An exposed β-strand edge poses a particular chemical problem. Its backbone offers hydrogen bonds, but water can satisfy these too, so a binder must also fit the greasy and charged side chains around it. The site on this Sneathiella thioesterase combines such an edge with a neighbouring helix and a patch rich in lysine and arginine.

Target sequence: MSGYAETYRGQVLASECNFLGHMNIQFYAARVSHAIWSMSYMIGIPAEDIKGGKKALVSVRQEIDFLGELMAGDILHMETGILKTTNKTLTLHNKLINSATGETVMTNEMTAAYMDVSLRKAVPLTSEMRANIENFMITQEAAT

Starting minibinder, 63 residues: GTLDVEARRTGGVLHVVLDFVPGFDDDEDVDVVDPPPDQDAATAIALLEVADVPKSLRLTLRF

Predicted structure:
Amino acid sequence: MSGYAETYRGQVLASECNFLGHMNIQFYAARVSHAIWSMSYMIGIPAEDIKGGKKALVSVRQEIDFLGELMAGDILHMETGILKTTNKTLTLHNKLINSATGETVMTNEMTAAYMDVSLRKAVPLTSEMRANIENFMITQEAAT
Amino acid sequence: GTLDVEARRTGGVLHVVLDFVPGFDDDEDVDVVDPPPDQDAATAIALLEVADVPKSLRLTLRF
């Protein structure tokens, strides 16, 4: 049932808000980068390859809906699941949630390529990654 | 590299599509030349805020 994992949790900083106290939407998108970094570890990309800059999940396409506001001091969290994989890619679904209200304030569907940095090319997902990815698989229905 | 951005506002919801590798085919070798940094999505979104997106908008950003 639940293939979503919590991939980020933090607060809305006053420095991220306009004078009305609303978080600017660029900072909603910035939280996706934190979530993808976490998911890279969770799906089994070796830590030394991530931190050494040898492998990365690289965005190919993102589809984003900005659905609601966040205010300075709110706590937010990200839930991330995986809709599908191909030979060299995975499609992630991210929900940015106001942690106090449970409201989803942004959704982000990202197609990411598994990049070998030295080759400057996408490479096939490994069998170990595919085994770990199974823990995060979600349905399209859950993503709506 | 380039980043294609489409934005559309419908019923108070802002919908955005970011295309980092135009023409990408899932089954092909992806030759990612000059991959955009993590901030490029945030930068594109920041420009949409400043542009005060009307009903729709298209941009191409170069890096």

All structures here were computed, and each change in binding is a structure prediction model's judgement of the interface, not a measurement.

At the start, the binder's second strand and the loop after it paired with the target strand from V60 to F66. That long loop continued past target K88, R120 and K121, while the binder's helix lay against target I25 and Q26.

## Mutant 1: V16F/L18S/V21M

In the binder's strand, V16 touched target F66 and L18 touched Q62 and I64, while loop residue V21 met target V60. Replacing all three sent computed binding sharply down, and the starting design was kept. F16 shifted to target I64, S18 retained only backbone pairing, and M21 lost the backbone bond to V60. Poorer packing along the strand is a plausible cause, though no single mutation can be blamed.

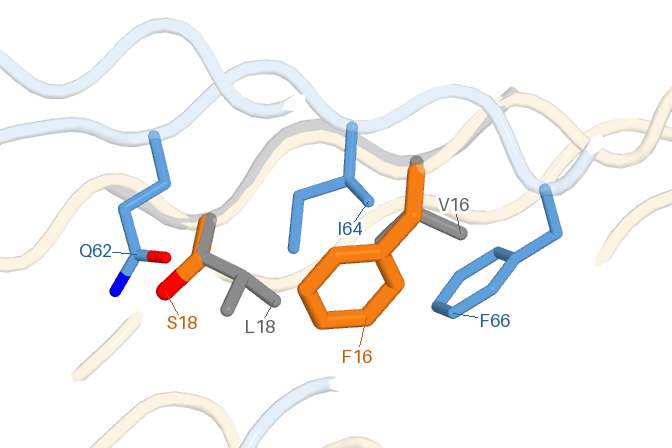
V16F/L18S beside target Q62, I64 and F66, with old side chains gray, new ones orange and target residues blue. The close-ups each come from a single predicted structure, whose polar contacts are dashed; the text goes by what most predictions agree on, which may be fewer bonds.

## Mutant 2: L48N

L48, in the binder's helix, had no lasting contact with the target. Asparagine there was predicted to be very helpful, and this became the best design so far. N48 only grazed target Q26, but the helix sat differently: binder I45 left the interface, L47 met target I25, and Q39 hydrogen-bonded to the backbone of target S59. The gain probably came from this repositioning more than from asparagine's own contact.

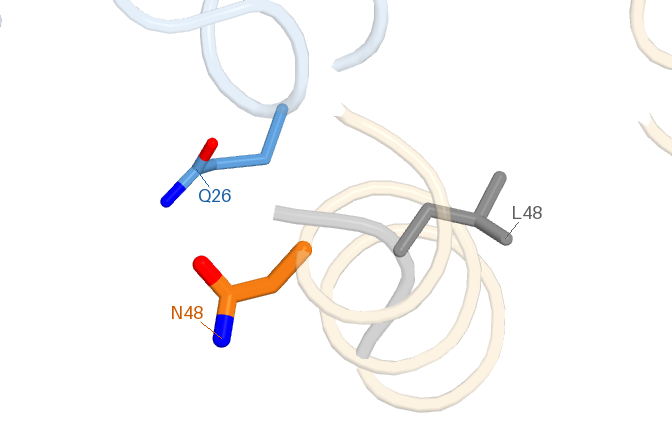
L48N near target Q26, with the old binder laid onto the new pose.

## Mutant 3: L18Q/Q39E/A44L

Binder L18 rested against target Q62 and I64; in the helix, Q39 bonded to target S59 and A44 brushed Q26. Computed binding fell steeply relative to the L48N design. E39 preserved the bond to S59 and L44 leaned on Q26, but Q18 lost leucine's packing. That loss is the most visible suspect, although the new charge at 39 may also have contributed.

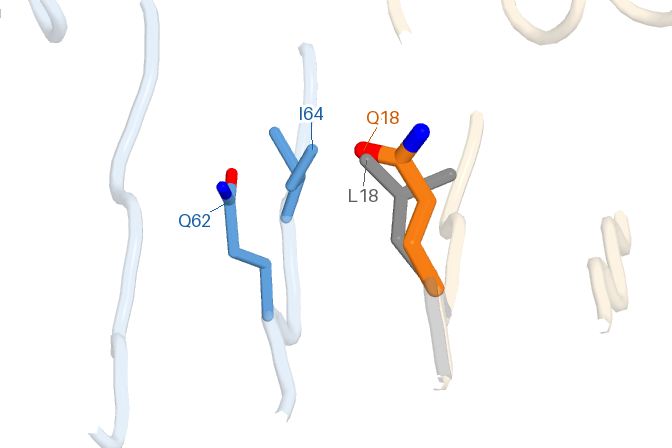
L18Q beside target Q62 and I64.

## Mutant 4: D27E

Binder loop residue D27 made no persistent contact with the target. Lengthening it to glutamate was predicted to be harmless, but offered no gain and was not kept. E27 just reached target K84, and a fleeting encounter between solvated charges is probably worth little.

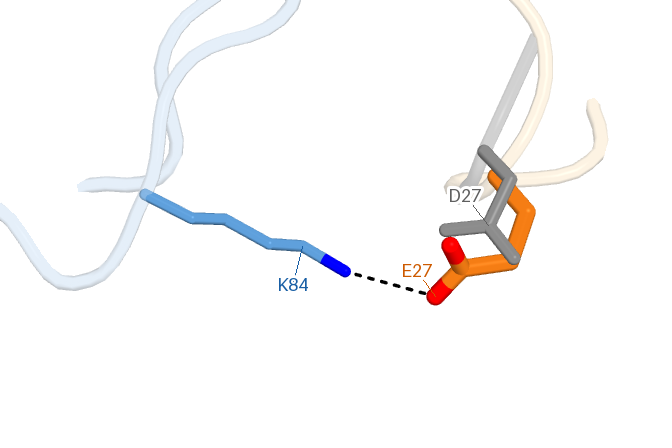
D27E near target K84.

## Mutant 5: F24Y/P35A/P37R

In the binder's loop, F24 touched target V60 and P35 touched V58, while P37, early in the helix, had no regular partner. Computed binding went up, and all three mutations joined L48N in the best design so far. Y24 contacted target T89 and A122 as well as V60, whereas A35 and R37 made no steady contacts. Binder D26, V32 and V33 gained contacts with target K88, V58 and R120, respectively. Tyrosine's reach or the removal of rigid prolines may have helped the loop settle; their effects were not separated.

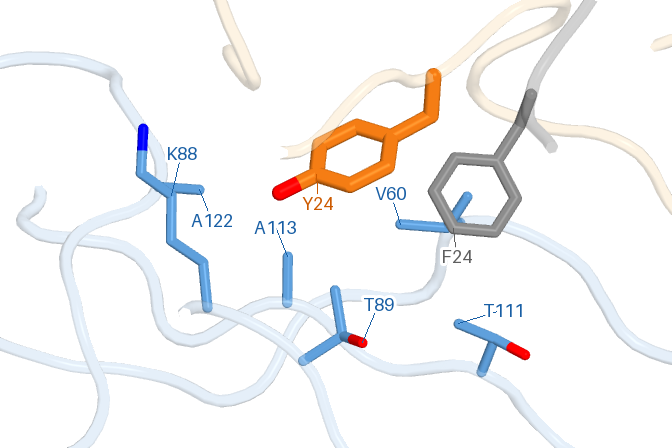
F24Y among target V60, K88, T89 and A122.

## Mutant 6: L18N

This mutation changed only binder L18, the strand residue covering target Q62 and I64. It was predicted to be harmful. N18 still paired with the backbone of Q62, but the side-chain packing disappeared. Asparagine is close to leucine in size, so the result suggests that the nonpolar surface mattered.

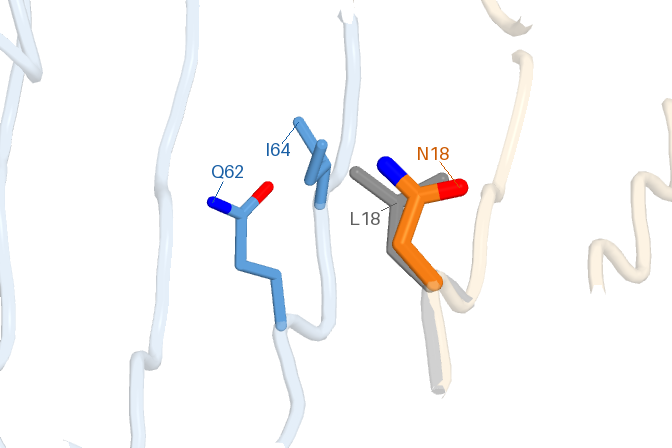
L18N beside target Q62 and I64.

## Mutant 7: D29S/Q39I/A44S

Binder loop residue D29 formed a salt bridge with target K121, while in the helix Q39 bonded to target S59 and A44 skimmed Q26. Together the mutations lowered computed binding. The serines made only faint contacts, and I39, whose side chain cannot hydrogen-bond, lay against target V58. Losing either the salt bridge or the bond to S59 could explain the decline.

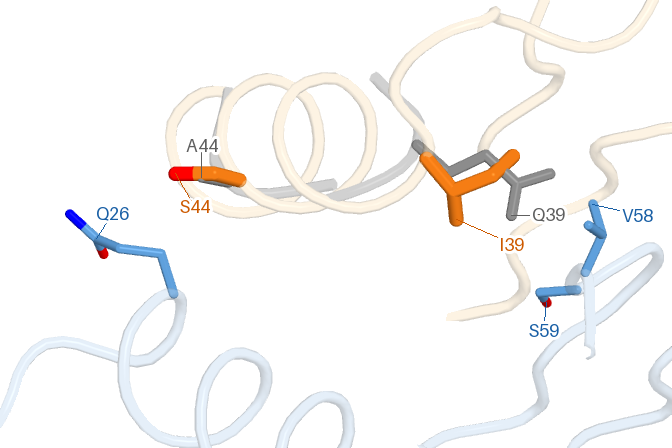
Q39I/A44S with target Q26, V58 and S59.

## Mutant 8: D31E/A44K/N48S

D31 in the binder's loop paired with the charge of target K121, and helix residues A44 and N48 lightly touched target Q26. Computed binding held steady, and the mutations were not adopted. E31 moved its salt bridge to target R120, K44 lay along Q26, and S48 stayed marginal. One basic partner may simply have substituted for another.

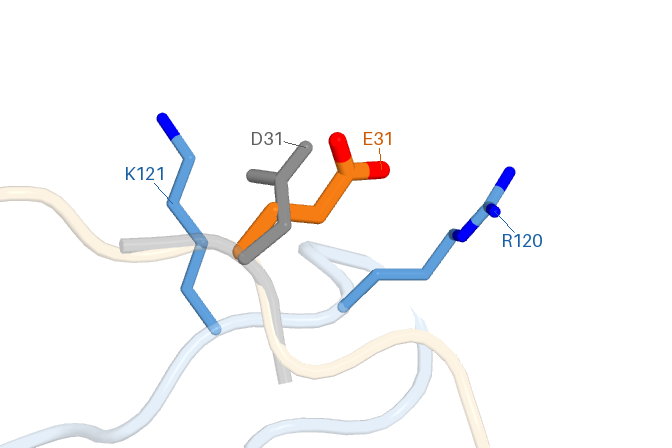
D31E with target R120 and K121.

## Mutant 9: D31W

Here binder D31, the partner of target K121, became a large uncharged aromatic. The swap was predicted to be harmless, though it was not carried forward. W31 rested against target R120. Either the salt bridge contributed little, as is common at exposed positions, or the new packing made up for it.

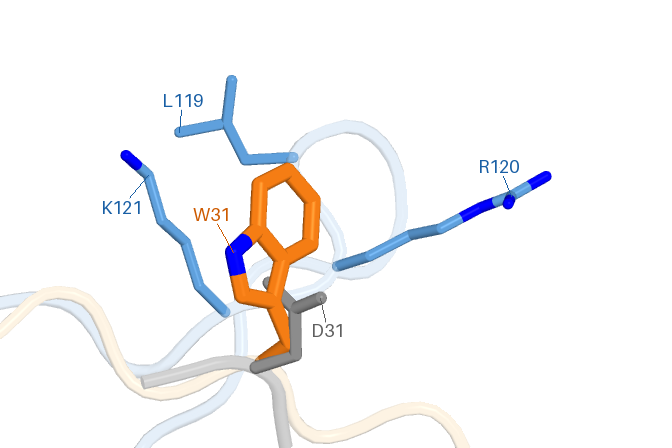
D31W with target L119, R120 and K121.

## Mutant 10: L14K/L18F/L47F

Three binder leucines changed: L14 against target F66, L18 against Q62 and I64, and helix residue L47 against I25, Q26 and F66. Computed binding went down. K14 and F18 kept the same partners, while F47 left F66 and reached target A29 and I64. The contacts do not clearly explain the loss, but crowding around I64 or a charge beside F66 might.

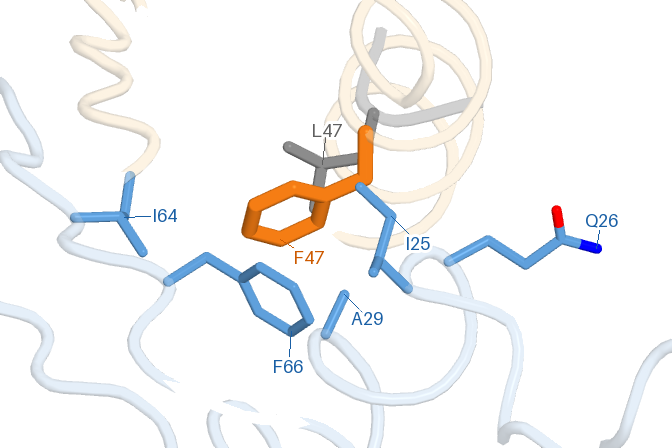
L47F among target I25, Q26, A29, I64 and F66.

## Mutant 11: L18R

Arginine replaced the binder leucine lying over target Q62 and I64. This was predicted to be very harmful. R18 nevertheless touched both residues and added a hydrogen bond to Q62. Partly burying a charge beside I64 probably cost more than that bond returned, which shows why an added contact need not be an improvement.

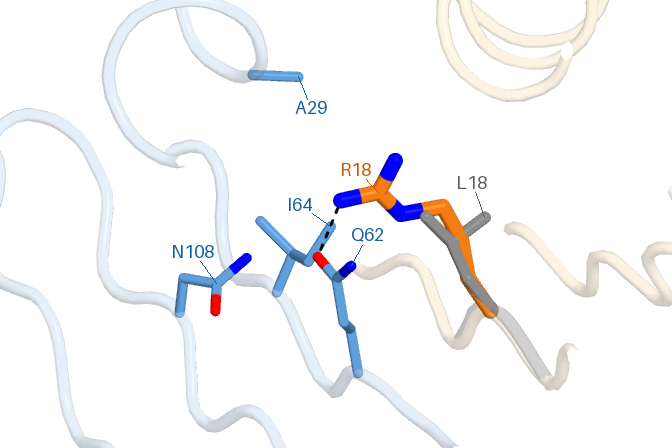
L18R among target A29, Q62, I64 and N108.

## Mutant 12: L14N

Binder strand residue L14 both paired with the backbone of target F66 and nestled against that residue. With asparagine in its place, computed binding dropped. Both contacts survived, so the likely difference lies in their quality: a polar amide is a poorer neighbour than leucine for phenylalanine.

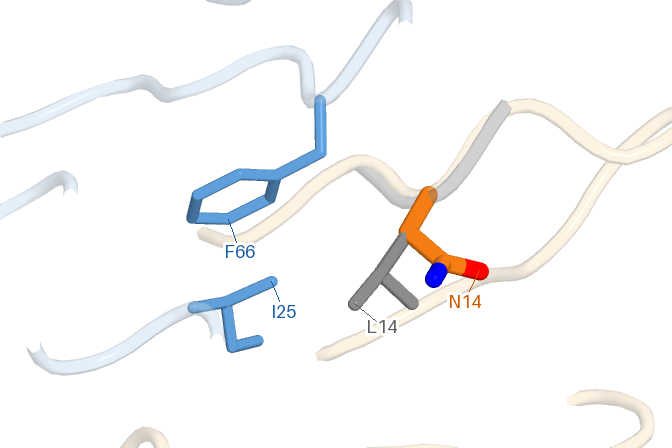
L14N near target I25 and F66.

## Mutant 13: V21D

Just beyond the binder's strand, V21 met target V60 through both packing and a backbone hydrogen bond. Aspartate left computed binding about level, and valine was retained. D21 lost the packing but kept the bond, suggesting that the backbone matters more than the side chain here.

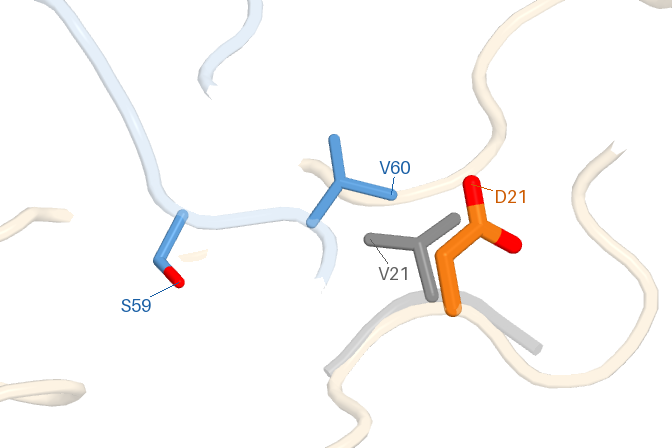
V21D beside target S59 and V60.

## Mutant 14: N48R

Binder helix residue N48 made only glancing contact with target Q26. Arginine was predicted to be harmless, without displacing the best design so far. R48 lay more fully against Q26, to no evident benefit. Together with the earlier serine, this suggests that the position accepts polar residues of quite different sizes.

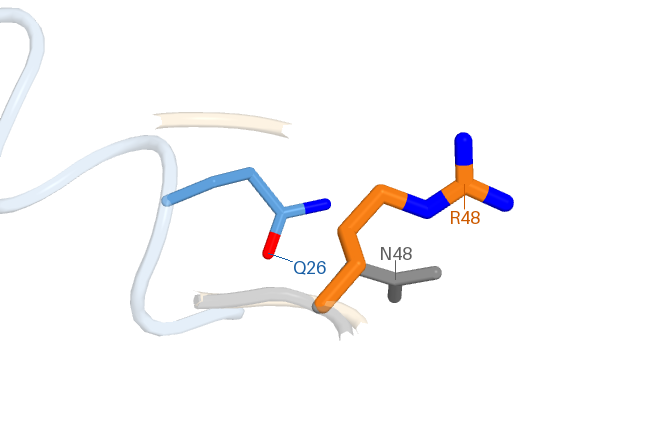
N48R beside target Q26.

## Mutant 15: L18T/D31E/V32F

Binder L18 covered target Q62 and I64, while in the loop D31 paired with target K121 and V32 touched V58. Computed binding was essentially unchanged, and the set was not kept. T18 traded packing for a hydrogen bond to Q62, E31 bridged to target R120, and F32 spread across a patch including target V58, V60, A113 and M115. Phenylalanine may have offset a loss at 18, or threonine, which suits β-strands, may itself be tolerated.

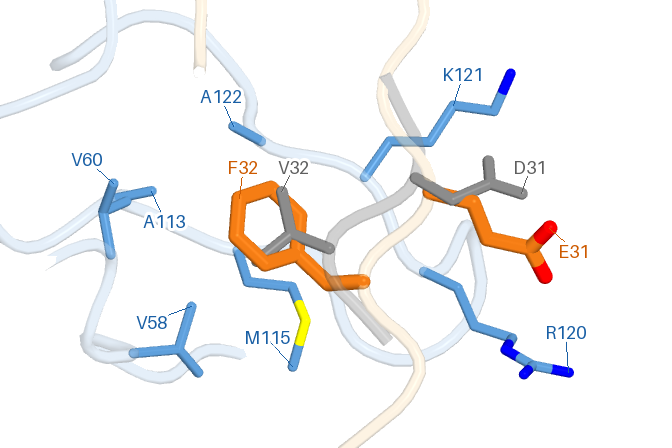
V32F/D31E with target V58, V60, A113, M115, R120, K121 and A122.

## Mutant 16: N48M

Methionine put a nonpolar side chain back where binder N48 skirted target Q26. Computed binding went far down. M48 found no stable partner, and binder P36, at the start of the helix, lost its hold on target A56 and V58. Since leucine and methionine both fared much worse than the polar residues, a greasy side chain here may favor a less suitable placement of the helix.

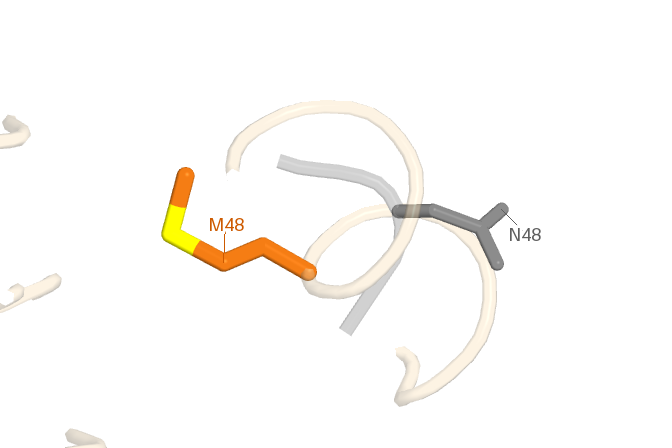
N48M, with the old binder laid onto the new pose and no target residue close enough to draw.

## Mutant 17: Q39D

From the binder's helix, Q39 reached across to hydrogen-bond with the backbone of target S59. Aspartate was predicted to be harmful. D39 lost the bond and merely brushed target V58 and S59. It was probably too short, since the equally charged but longer glutamate had kept that bond in mutant 3.

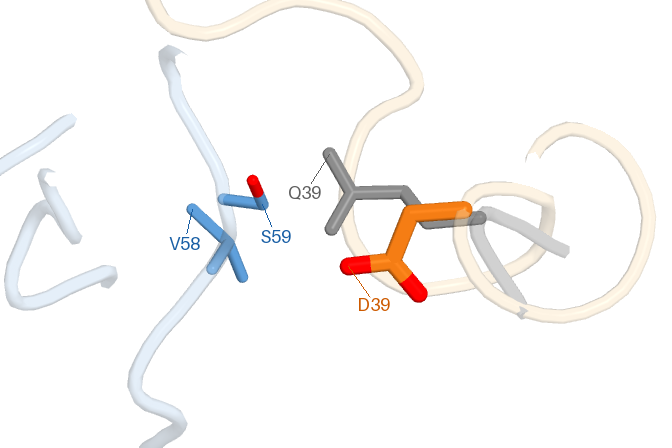
Q39D near target V58 and S59.

## Mutant 18: D31E/D34F/P36G

In the binder, D31 paired with target K121, D34 lay at the fringe of V58 and M115, and P36 sat on A56 and V58. The combination brought computed binding down. E31 and F34 made only slight contacts, and G36 made no lasting one. Because D31E had appeared in harmless combinations, suspicion falls on the loss of proline's packing and rigidity, though D34F cannot be excluded.

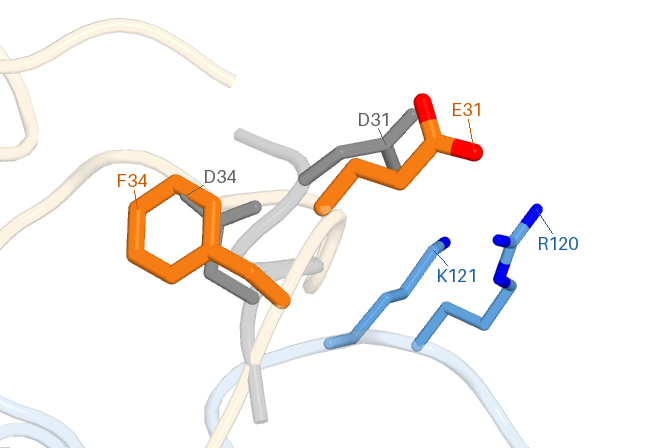
D31E/D34F with target R120 and K121.

## What this target wants from a binder

The best design overall was mutant 5, carrying F24Y/P35A/P37R/L48N. Its computed binding was far above that of the start, and its interface was predicted with confidence.

Final sequence: GTLDVEARRTGGVLHVVLDFVPGYDDDEDVDVVDAPRDQDAATAIALNEVADVPKSLRLTLRF

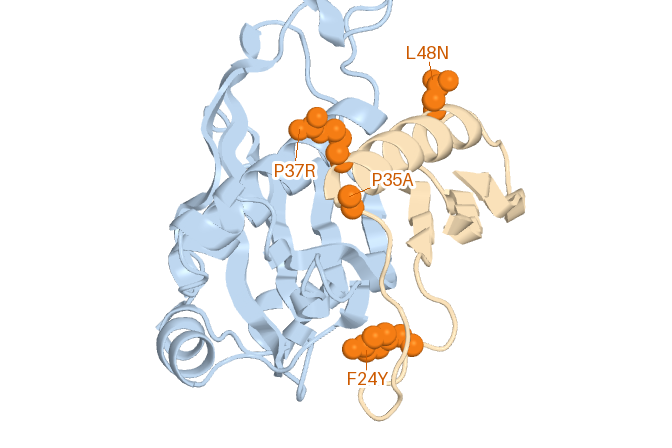
The final complex, with the target pale blue, the binder pale orange and side chains that differ from the start as orange spheres.

The predictions favor a binder that pairs its backbone, through positions 14, 16, 18, 20 and 21, with the target strand from V60 to F66 and covers that strand with moderately sized nonpolar side chains. Leucine suits position 14, against target F66, and position 18, against Q62 and I64.

In the binder's helix, they favor a polar residue at 48 and a side chain at 39, such as glutamine, long enough to bond with the backbone of target S59. In that arrangement binder L47 covers target I25 and F66, and P36 meets A56 and V58. In the loop, tyrosine at 24 spans target V60, T89 and A122, although its predicted benefit was seen only alongside P35A/P37R. Binder positions 21, 27 and 31 tolerated the single mutations tried.

The changes to avoid, by these predictions, are asparagine at 14 or 18, arginine at 18, aspartate at 39, and leucine or methionine at 48, where a side chain that scarcely meets the target still appears to influence how the whole helix sits.